# Nanobody edits against a Microbacteriaceae sigma factor

Target sigma factor: MLEGMVIDGLEIPDDGTTRVDRVGVLLGRIAEGDESAFARLYDLLSPRVFGLIVATVGDRAQSERVLQDVFLEVWRAAARFAPAGERGRPWVLAIAQRRAADAATA

Starting nanobody: QVQLVEYGGGSVQAGGYLRLSCVASGSTALIITMGWYRQAPGKERELVASITKFDTTNYADSVKGRFTISRDNAKNTVYLQMNSLKPEDTAVYYCAAENLLSGRPTYWGQGTQVTVSS

This is the structural model for those sequences.
Amino acid sequence: MLEGMVIDGLEIPDDGTTRVDRVGVLLGRIAEGDESAFARLYDLLSPRVFGLIVATVGDRAQSERVLQDVFLEVWRAAARFAPAGERGRPWVLAIAQRRAADAATA
Amino acid sequence: QVQLVEYGGGSVQAGGYLRLSCVASGSTALIITMGWYRQAPGKERELVASITKFDTTNYADSVKGRFTISRDNAKNTVYLQMNSLKPEDTAVYYCAAENLLSGRPTYWGQGTQVTVSS
């Protein structure tokens, strides 16, 4: 089940382990206001998030505005990320999917 | 903290050209858009051109076809090539950078004067 999500290795790691949730660790630090962690998260995920948004929205300029809105929501909502029950990448991609869908129907 | 330094302003005759550059330094990790604004005496500062990390450009209608913005990611530098200059382009030109968290230009250069004589 991969609908609305780009999962290309983070849940199936190269070395056969799934224990490290690098995005989740960054989200924990972002929840504490760590701008460096936020910058690292943006560098890590923004190309893939942008691709998901473009696939839904089409227009590049609109897609970049949606991308910004996605990461602003990540910044503001990181404290609600629950690492015991969630993984970071899917959590971010869910925000991206919702905002891209909203933008496509506006 | 981000510092922006403009280069390349000056005086030219109408129909001439100038090339501006802006070098960004400091904590640039979250800078997502850089661009140029201008302010003529007695007028509000207006967007001239901007460019994003994904190379999406935006231009004021008054400069489309005459001005070209470009960037060099390795140098954190943006350029504004200004061709077919008109007296109405006379203004102080400011480099600006937008931080992702603010959603608007947060950092500004000191400005460089561009004067276009008839």

The site lay on the target's helices. In CDR1, binder L30 rested against target F38 and A39, and binder I32 against target Y42 and Q68. In CDR2, binder T52 and T56 hydrogen-bonded to target E64, while binder F54 lay against target F50, E64 and L67. In CDR3, binder L100 met target F38, Y42 and Q68, and binder L101 met target E35, F38 and W75.

All structures were computer models, and the effects on binding were predicted from them rather than measured. Numbering is sequential along each chain, with no antibody scheme, and every edit is to the binder.

## I32L/T33V/T56P

Against the starting design, I32L/T33V/T56P was predicted to bind far more weakly. The mutant had no reliable placement and was dropped. Proline lacks the hydroxyl that binder T56 offered target E64, though reshaping positions 32 and 33 near target Q68 may also have mattered.

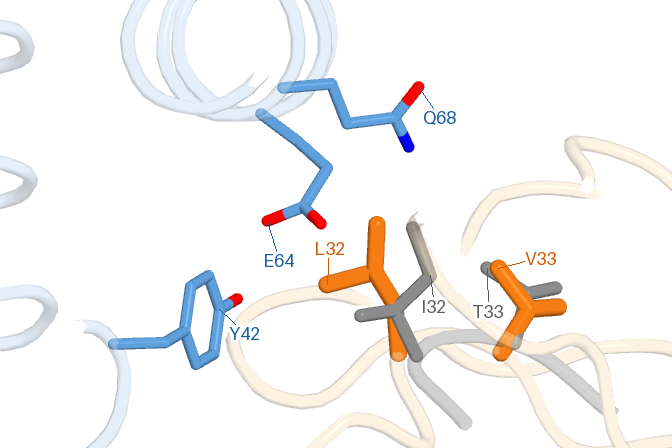
I32L and T33V, with old side chains gray, new ones orange, and target Y42, E64 and Q68 blue. Each close-up shows one of several predicted models, with close polar atoms joined by dashes; the text follows the consensus of the predictions, so the two can differ.

## T52S/F54W

As a variant of the starting design, T52S/F54W was a stronger predicted binder. Serine preserved the hydrogen bond to target E64. Tryptophan kept phenylalanine's packing and backbone hydrogen bond to target R60, and also reached target Y42. The larger ring plausibly buried more surface, although neither edit was tested alone. Both were carried forward.

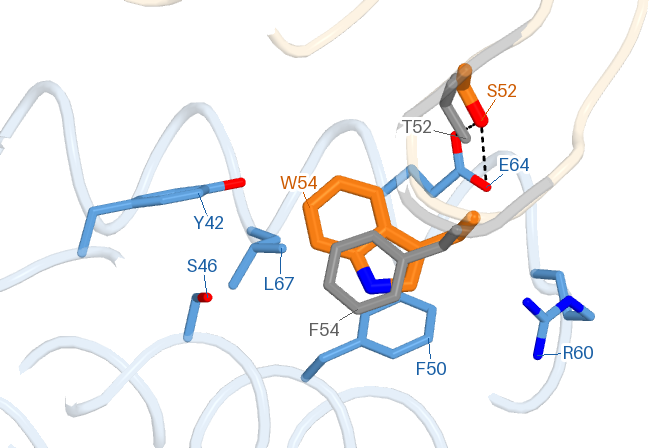
F54W and T52S with target Y42, F50, R60, E64 and L67.

## I32L/W54Y/L100F

Under I32L/W54Y/L100F, predicted binding was far worse than for the best design so far. Binder L32 only grazed target Q68, and binder Y54 lacked tryptophan's contact with target Y42. Binder F100 added target F71, but looser packing elsewhere may have outweighed that. None of the edits was kept.

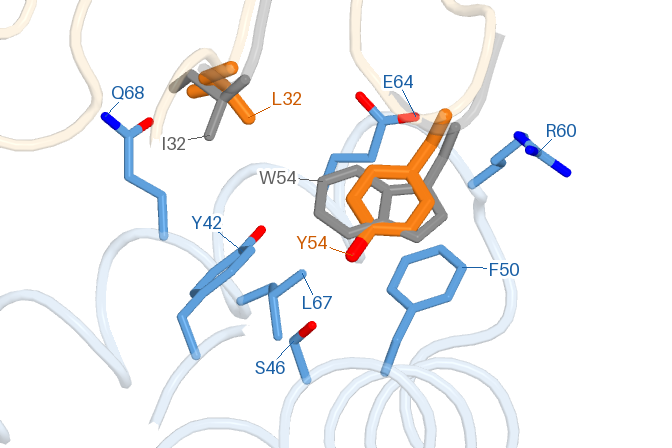
W54Y and I32L with target Y42, F50, E64, L67 and Q68.

## L100Y/L101K

The predicted consequence of L100Y/L101K for complex formation was a large loss, and the mutant, lacking a dependable pose, was set aside. Both leucines had lain against target F38. Lysine probably suited this aromatic patch poorly despite nearby target E35, and tyrosine may have crowded it.

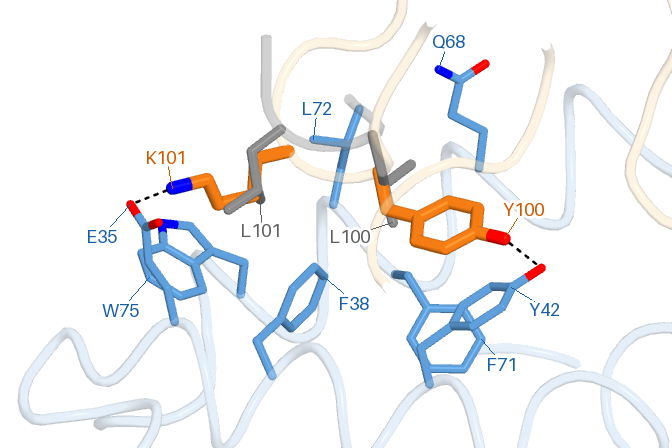
L100Y and L101K beside target E35, F38, Y42 and W75.

## A29N/L30F/L101I

Compared with the best design so far, A29N/L30F/L101I was computed to bind far more weakly and was dropped. Its position on the target was uncertain. Binder L30 and L101 had shared target F38, and since both replacements remained hydrophobic, shape may have been the difficulty. The new asparagine could also have contributed.

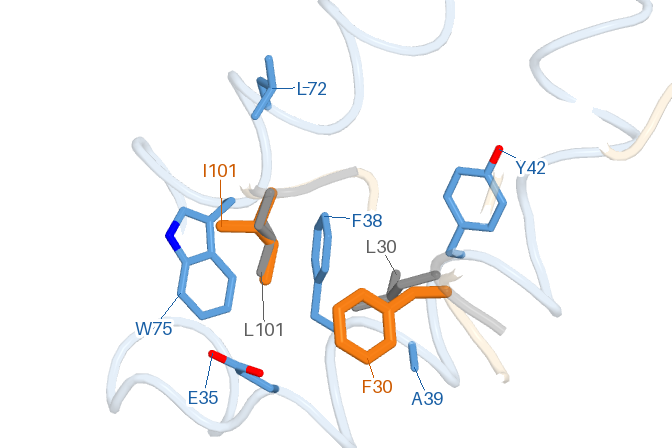
L101I and L30F near target F38, A39, Y42 and W75.

## L30E/I32D/L101S

As a variant of the best design so far, L30E/I32D/L101S was a much weaker predicted binder and was not kept. No trustworthy complex emerged. The edits removed hydrocarbon that had covered target F38, Y42, Q68 and W75, and the added acids may have been repelled by an already acidic site.

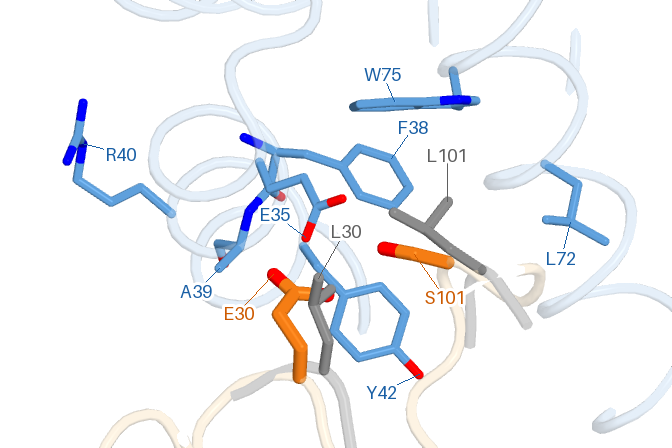
L101S and L30E, laid onto the earlier design's pose, with target E35, F38, Y42 and W75.

## L30F/S52D

Under L30F/S52D, modelled binding was far worse, and the pair was discarded. The mutant could not be placed with confidence. Aspartate would set a negative charge beside target E64, where serine had made a hydrogen bond, and phenylalanine may not have fitted leucine's space against target F38, A39 and Y42.

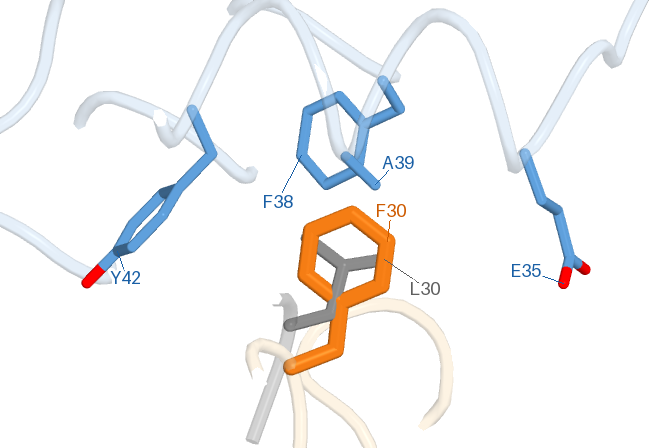
L30F with target E35, F38, A39 and Y42.

## I32L/S52I/D55G

I32L/S52I/D55G brought a large predicted loss in complex formation and went no further. With the pose unresolved, one likely cost was the hydroxyl that binder S52 had presented to target E64. Binder D55 had only brushed that glutamate, but glycine could have loosened the loop, while I32L altered a side chain resting on target Q68.

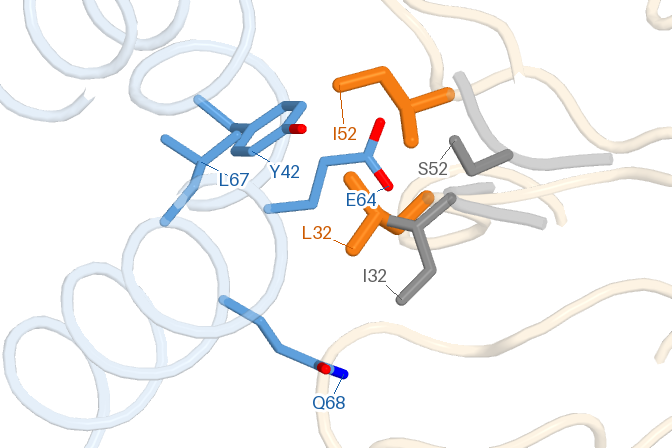
I32L and S52I near target Y42, E64, L67 and Q68.

## A29S/M34V/N99Y

Against the best design so far, A29S/M34V/N99Y was predicted to bind more strongly. Where alanine had skimmed the surface, binder S29 settled against target A39 and hydrogen-bonded to target D43. Binder Y99 gained a hydrogen bond to target E35, while position 34 still made no lasting contact. Pairing hydroxyls with carboxylates plausibly explained the gain, and all three edits were carried forward.

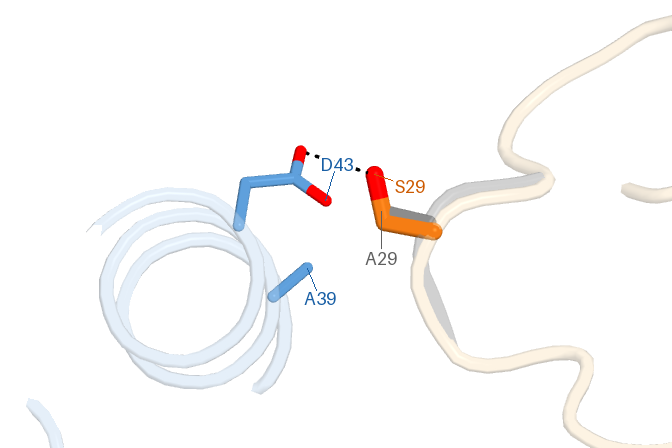
A29S beside target A39 and D43.

## S29T/L30F/Y99I

As a variant of the new best design, S29T/L30F/Y99I was expected to be a far weaker binder and was dropped. It had no well-defined pose. Isoleucine could not reproduce tyrosine's hydrogen bond to target E35, and the extra bulk at binder positions 29 and 30 may have crowded target A39.

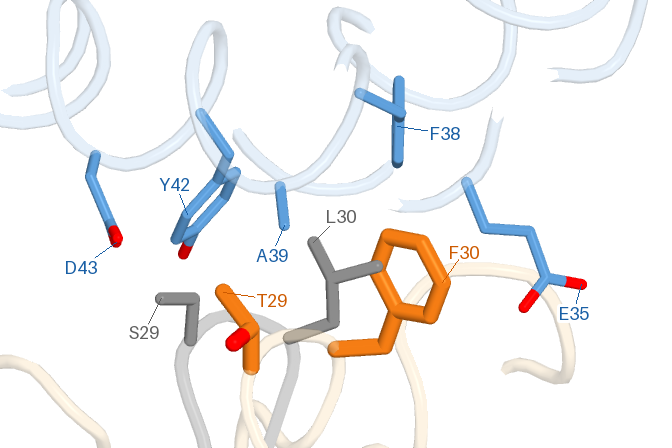
L30F and S29T with target F38, A39, Y42 and D43.

## T56A/Y99S

Under T56A/Y99S, predicted binding was worse, so neither edit was kept. Binder A56 lost the hydrogen bond to target E64, and binder S99 lost the one to target E35. Serine still had a hydroxyl but was presumably too short to deliver it.

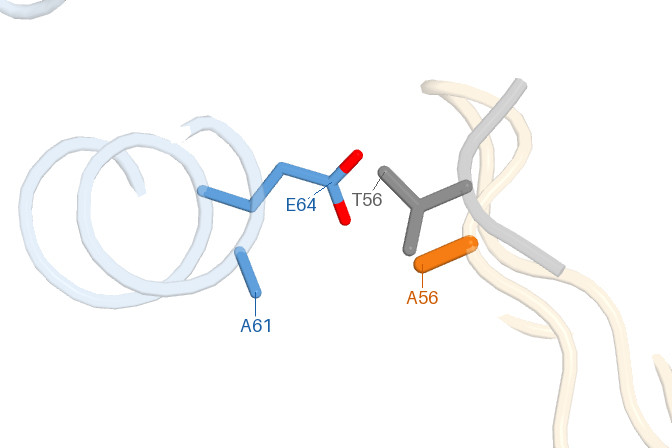
T56A beside target A61 and E64.

## T56S/L100I

T56S/L100I made about no difference to predicted complex formation. Binder S56 maintained the hydrogen bond to target E64. Binder I100 stayed against target Y42 and Q68 but left target F38 and L72, and the contacts did not explain why this carried no evident cost. The best design so far kept T56 and L100.

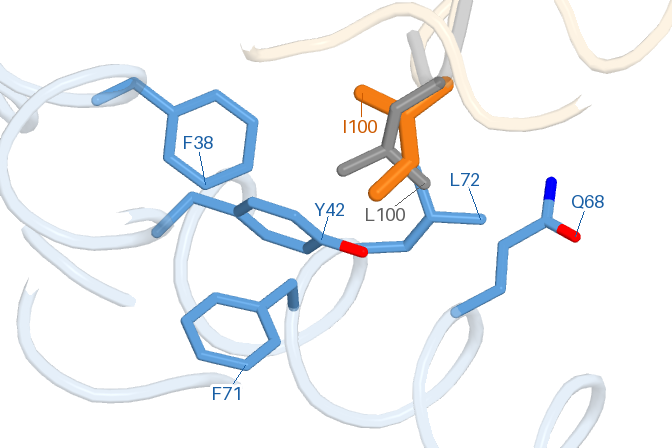
L100I with target F38, Y42, Q68, F71 and L72.

## I32T/T56V/Y99W

Relative to the best design so far, I32T/T56V/Y99W was computed to bind far more weakly and was set aside. Its binding mode was unclear. Valine matches threonine's shape but has no hydroxyl for target E64, tryptophan may have misplaced the donor for target E35, and threonine offered target Q68 less packing surface than isoleucine.

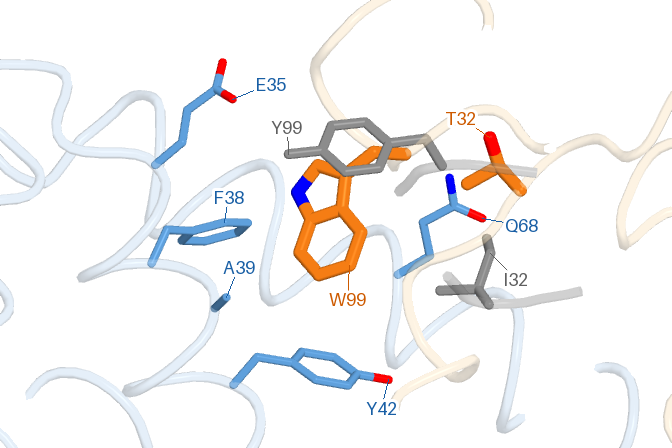
Y99W and I32T near target E35, F38, Y42 and Q68.

## S29L/L30K/T56L

S29L/L30K/T56L was a much weaker predicted binder than the best design so far and was discarded. No reliable pose was found. The new leucines removed hydrogen-bond partners of target D43 and E64, while lysine brought a probably unwelcome charge to the patch around target F38.

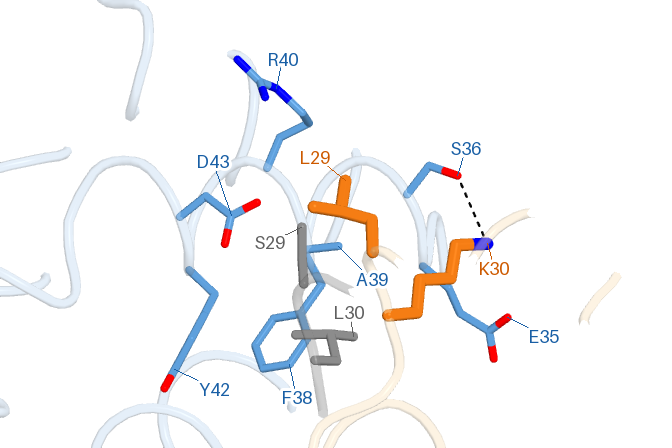
L30K and S29L with target E35, F38, A39, Y42 and D43.

## L30E/S52G/Y99H

Under L30E/S52G/Y99H, expected binding was far worse, and the edits were dropped. The complex was too uncertain to assign contacts. Glutamate replaced a leucine that had lain on target aromatics, glycine removed the hydroxyl facing target E64, and histidine may have fallen short of target E35.

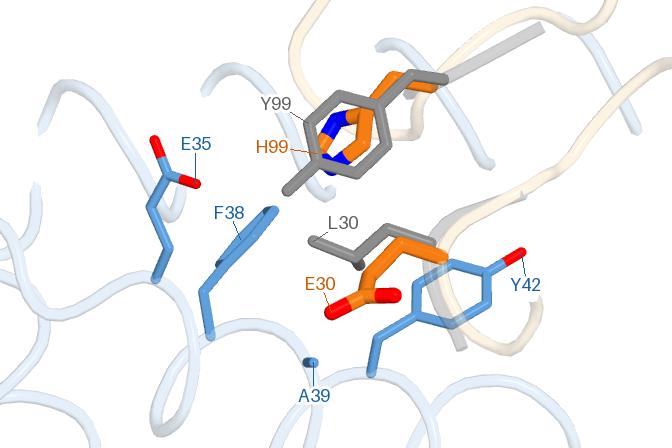
L30E and Y99H near target E35, F38, A39 and Y42.

## S29Y/W54Y

For complex formation, S29Y/W54Y meant a large predicted loss, and the mutant, with no settled placement, was not kept. In the best design so far, binder W54 now spanned target S46, P47, F50, E64 and L67. Tyrosine probably covered less of that surface, yet may have been too bulky to replace serine beside target D43.

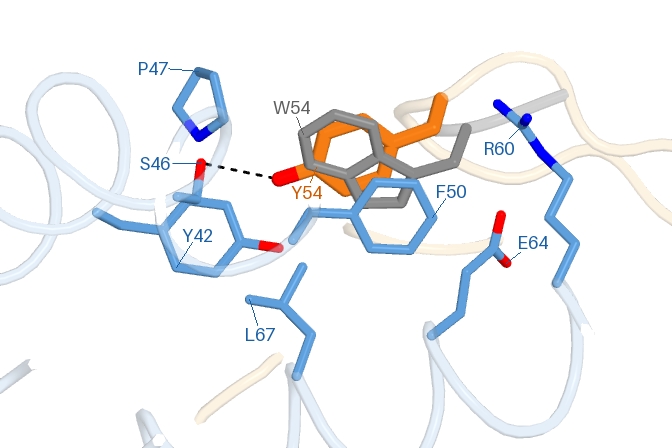
W54Y with target S46, P47, F50, R60, E64 and L67.

## T33A/K53S/E98T

Against the best design so far, T33A/K53S/E98T was predicted to bind more strongly, and all three edits were carried forward. Their own contacts did not explain it: no new residue touched the target steadily, and binder K53's contact with target Y42 disappeared. However, binder L100 exchanged packing against target Q68 for a backbone hydrogen bond to it, and reached target F71. The smaller side chains may have let the loops settle differently.

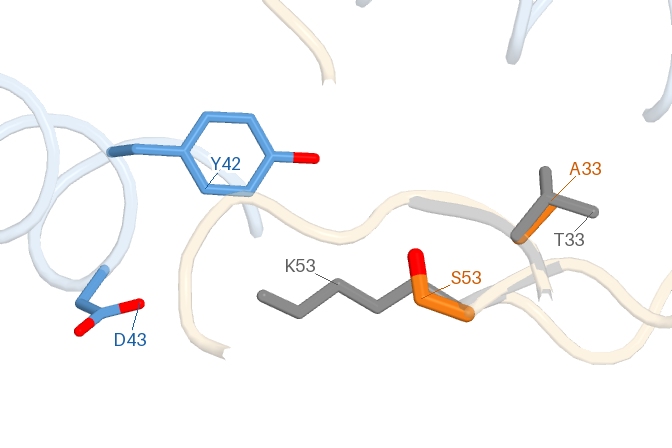
K53S and T33A with target Y42 and D43.

## W54F/L101F

As a variant of that design, W54F/L101F was a far weaker predicted binder and was dropped. Binder F54 touched the same residues as tryptophan, while binder F101 traded target E35 for target L72. Binder Y99 lost its hydrogen bond to target E35, and binder L100 gave up target F71 and its backbone bond to target Q68, reverting to packing there. This suggested a disturbed CDR3, though the smaller ring at 54 may have shared the cost.

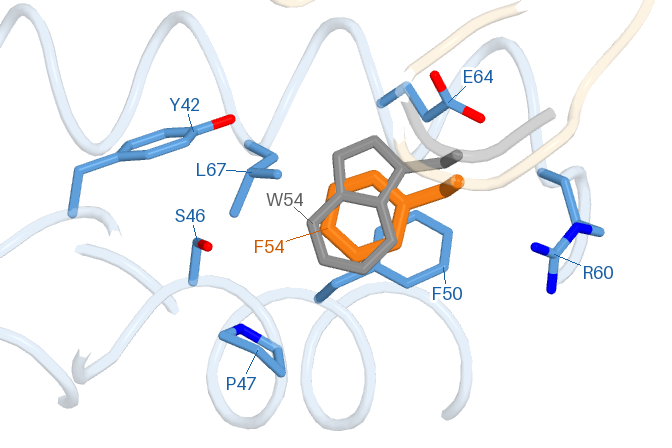
W54F with target S46, P47, F50, R60, E64 and L67.

## I32A/W54Y

Under I32A/W54Y, predicted binding was far worse, and neither edit was kept. Binder A32 hardly reached target Q68, and binder Y54 lost target S46 and P47. Binder L100 again slipped from hydrogen bonding to packing at target Q68 and left target F71 and L72, suggesting that the disturbance spread between loops.

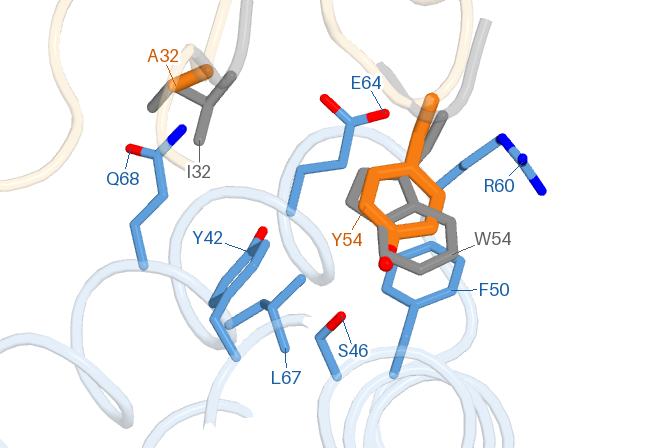
W54Y and I32A with target S46, F50, E64, L67 and Q68.

## The resulting design

The best design overall carried A29S/T33A/M34V/T52S/K53S/F54W/E98T/N99Y. It was predicted to bind far better than the starting nanobody, with a confidently modelled interface.

Final nanobody: QVQLVEYGGGSVQAGGYLRLSCVASGSTSLIIAVGWYRQAPGKERELVASISSWDTTNYADSVKGRFTISRDNAKNTVYLQMNSLKPEDTAVYYCAATYLLSGRPTYWGQGTQVTVSS

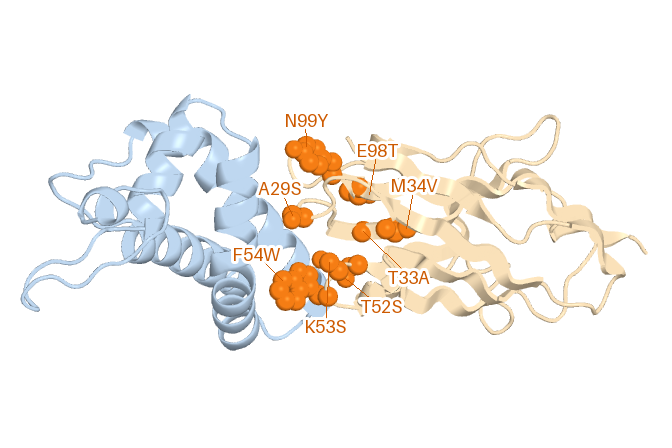
The whole final complex, with the target pale blue, the binder pale orange and side chains that differ from the start as orange spheres.

## What the target wanted from a binder

Every mutant combined edits, so preferences at single positions remain inferences. The predictions favored an aliphatic centre: binder L30, L100 and L101 against target F38, Y42, F71 and W75, with binder I32 against target Q68. Beside it they favored a broad aromatic ring, binder W54, over target S46, P47, F50 and L67.

Around that centre, they favored neutral hydroxyls facing the target's acids: binder S29 for target D43, binder S52 and either threonine or serine at 56 for target E64, and the longer binder Y99 for target E35. Smaller residues at binder positions 33, 53 and 98 were favored as a group, probably for indirect reasons.

The predictions argued against putting charge in the hydrophobic centre or an acid beside target E64, removing those hydroxyls, enlarging binder S29 or shrinking binder W54. Hydrophobicity alone appeared insufficient. Isoleucine was tolerated at binder position 100, but every mutant that replaced binder L30, I32 or L101, even conservatively, was predicted to bind far worse.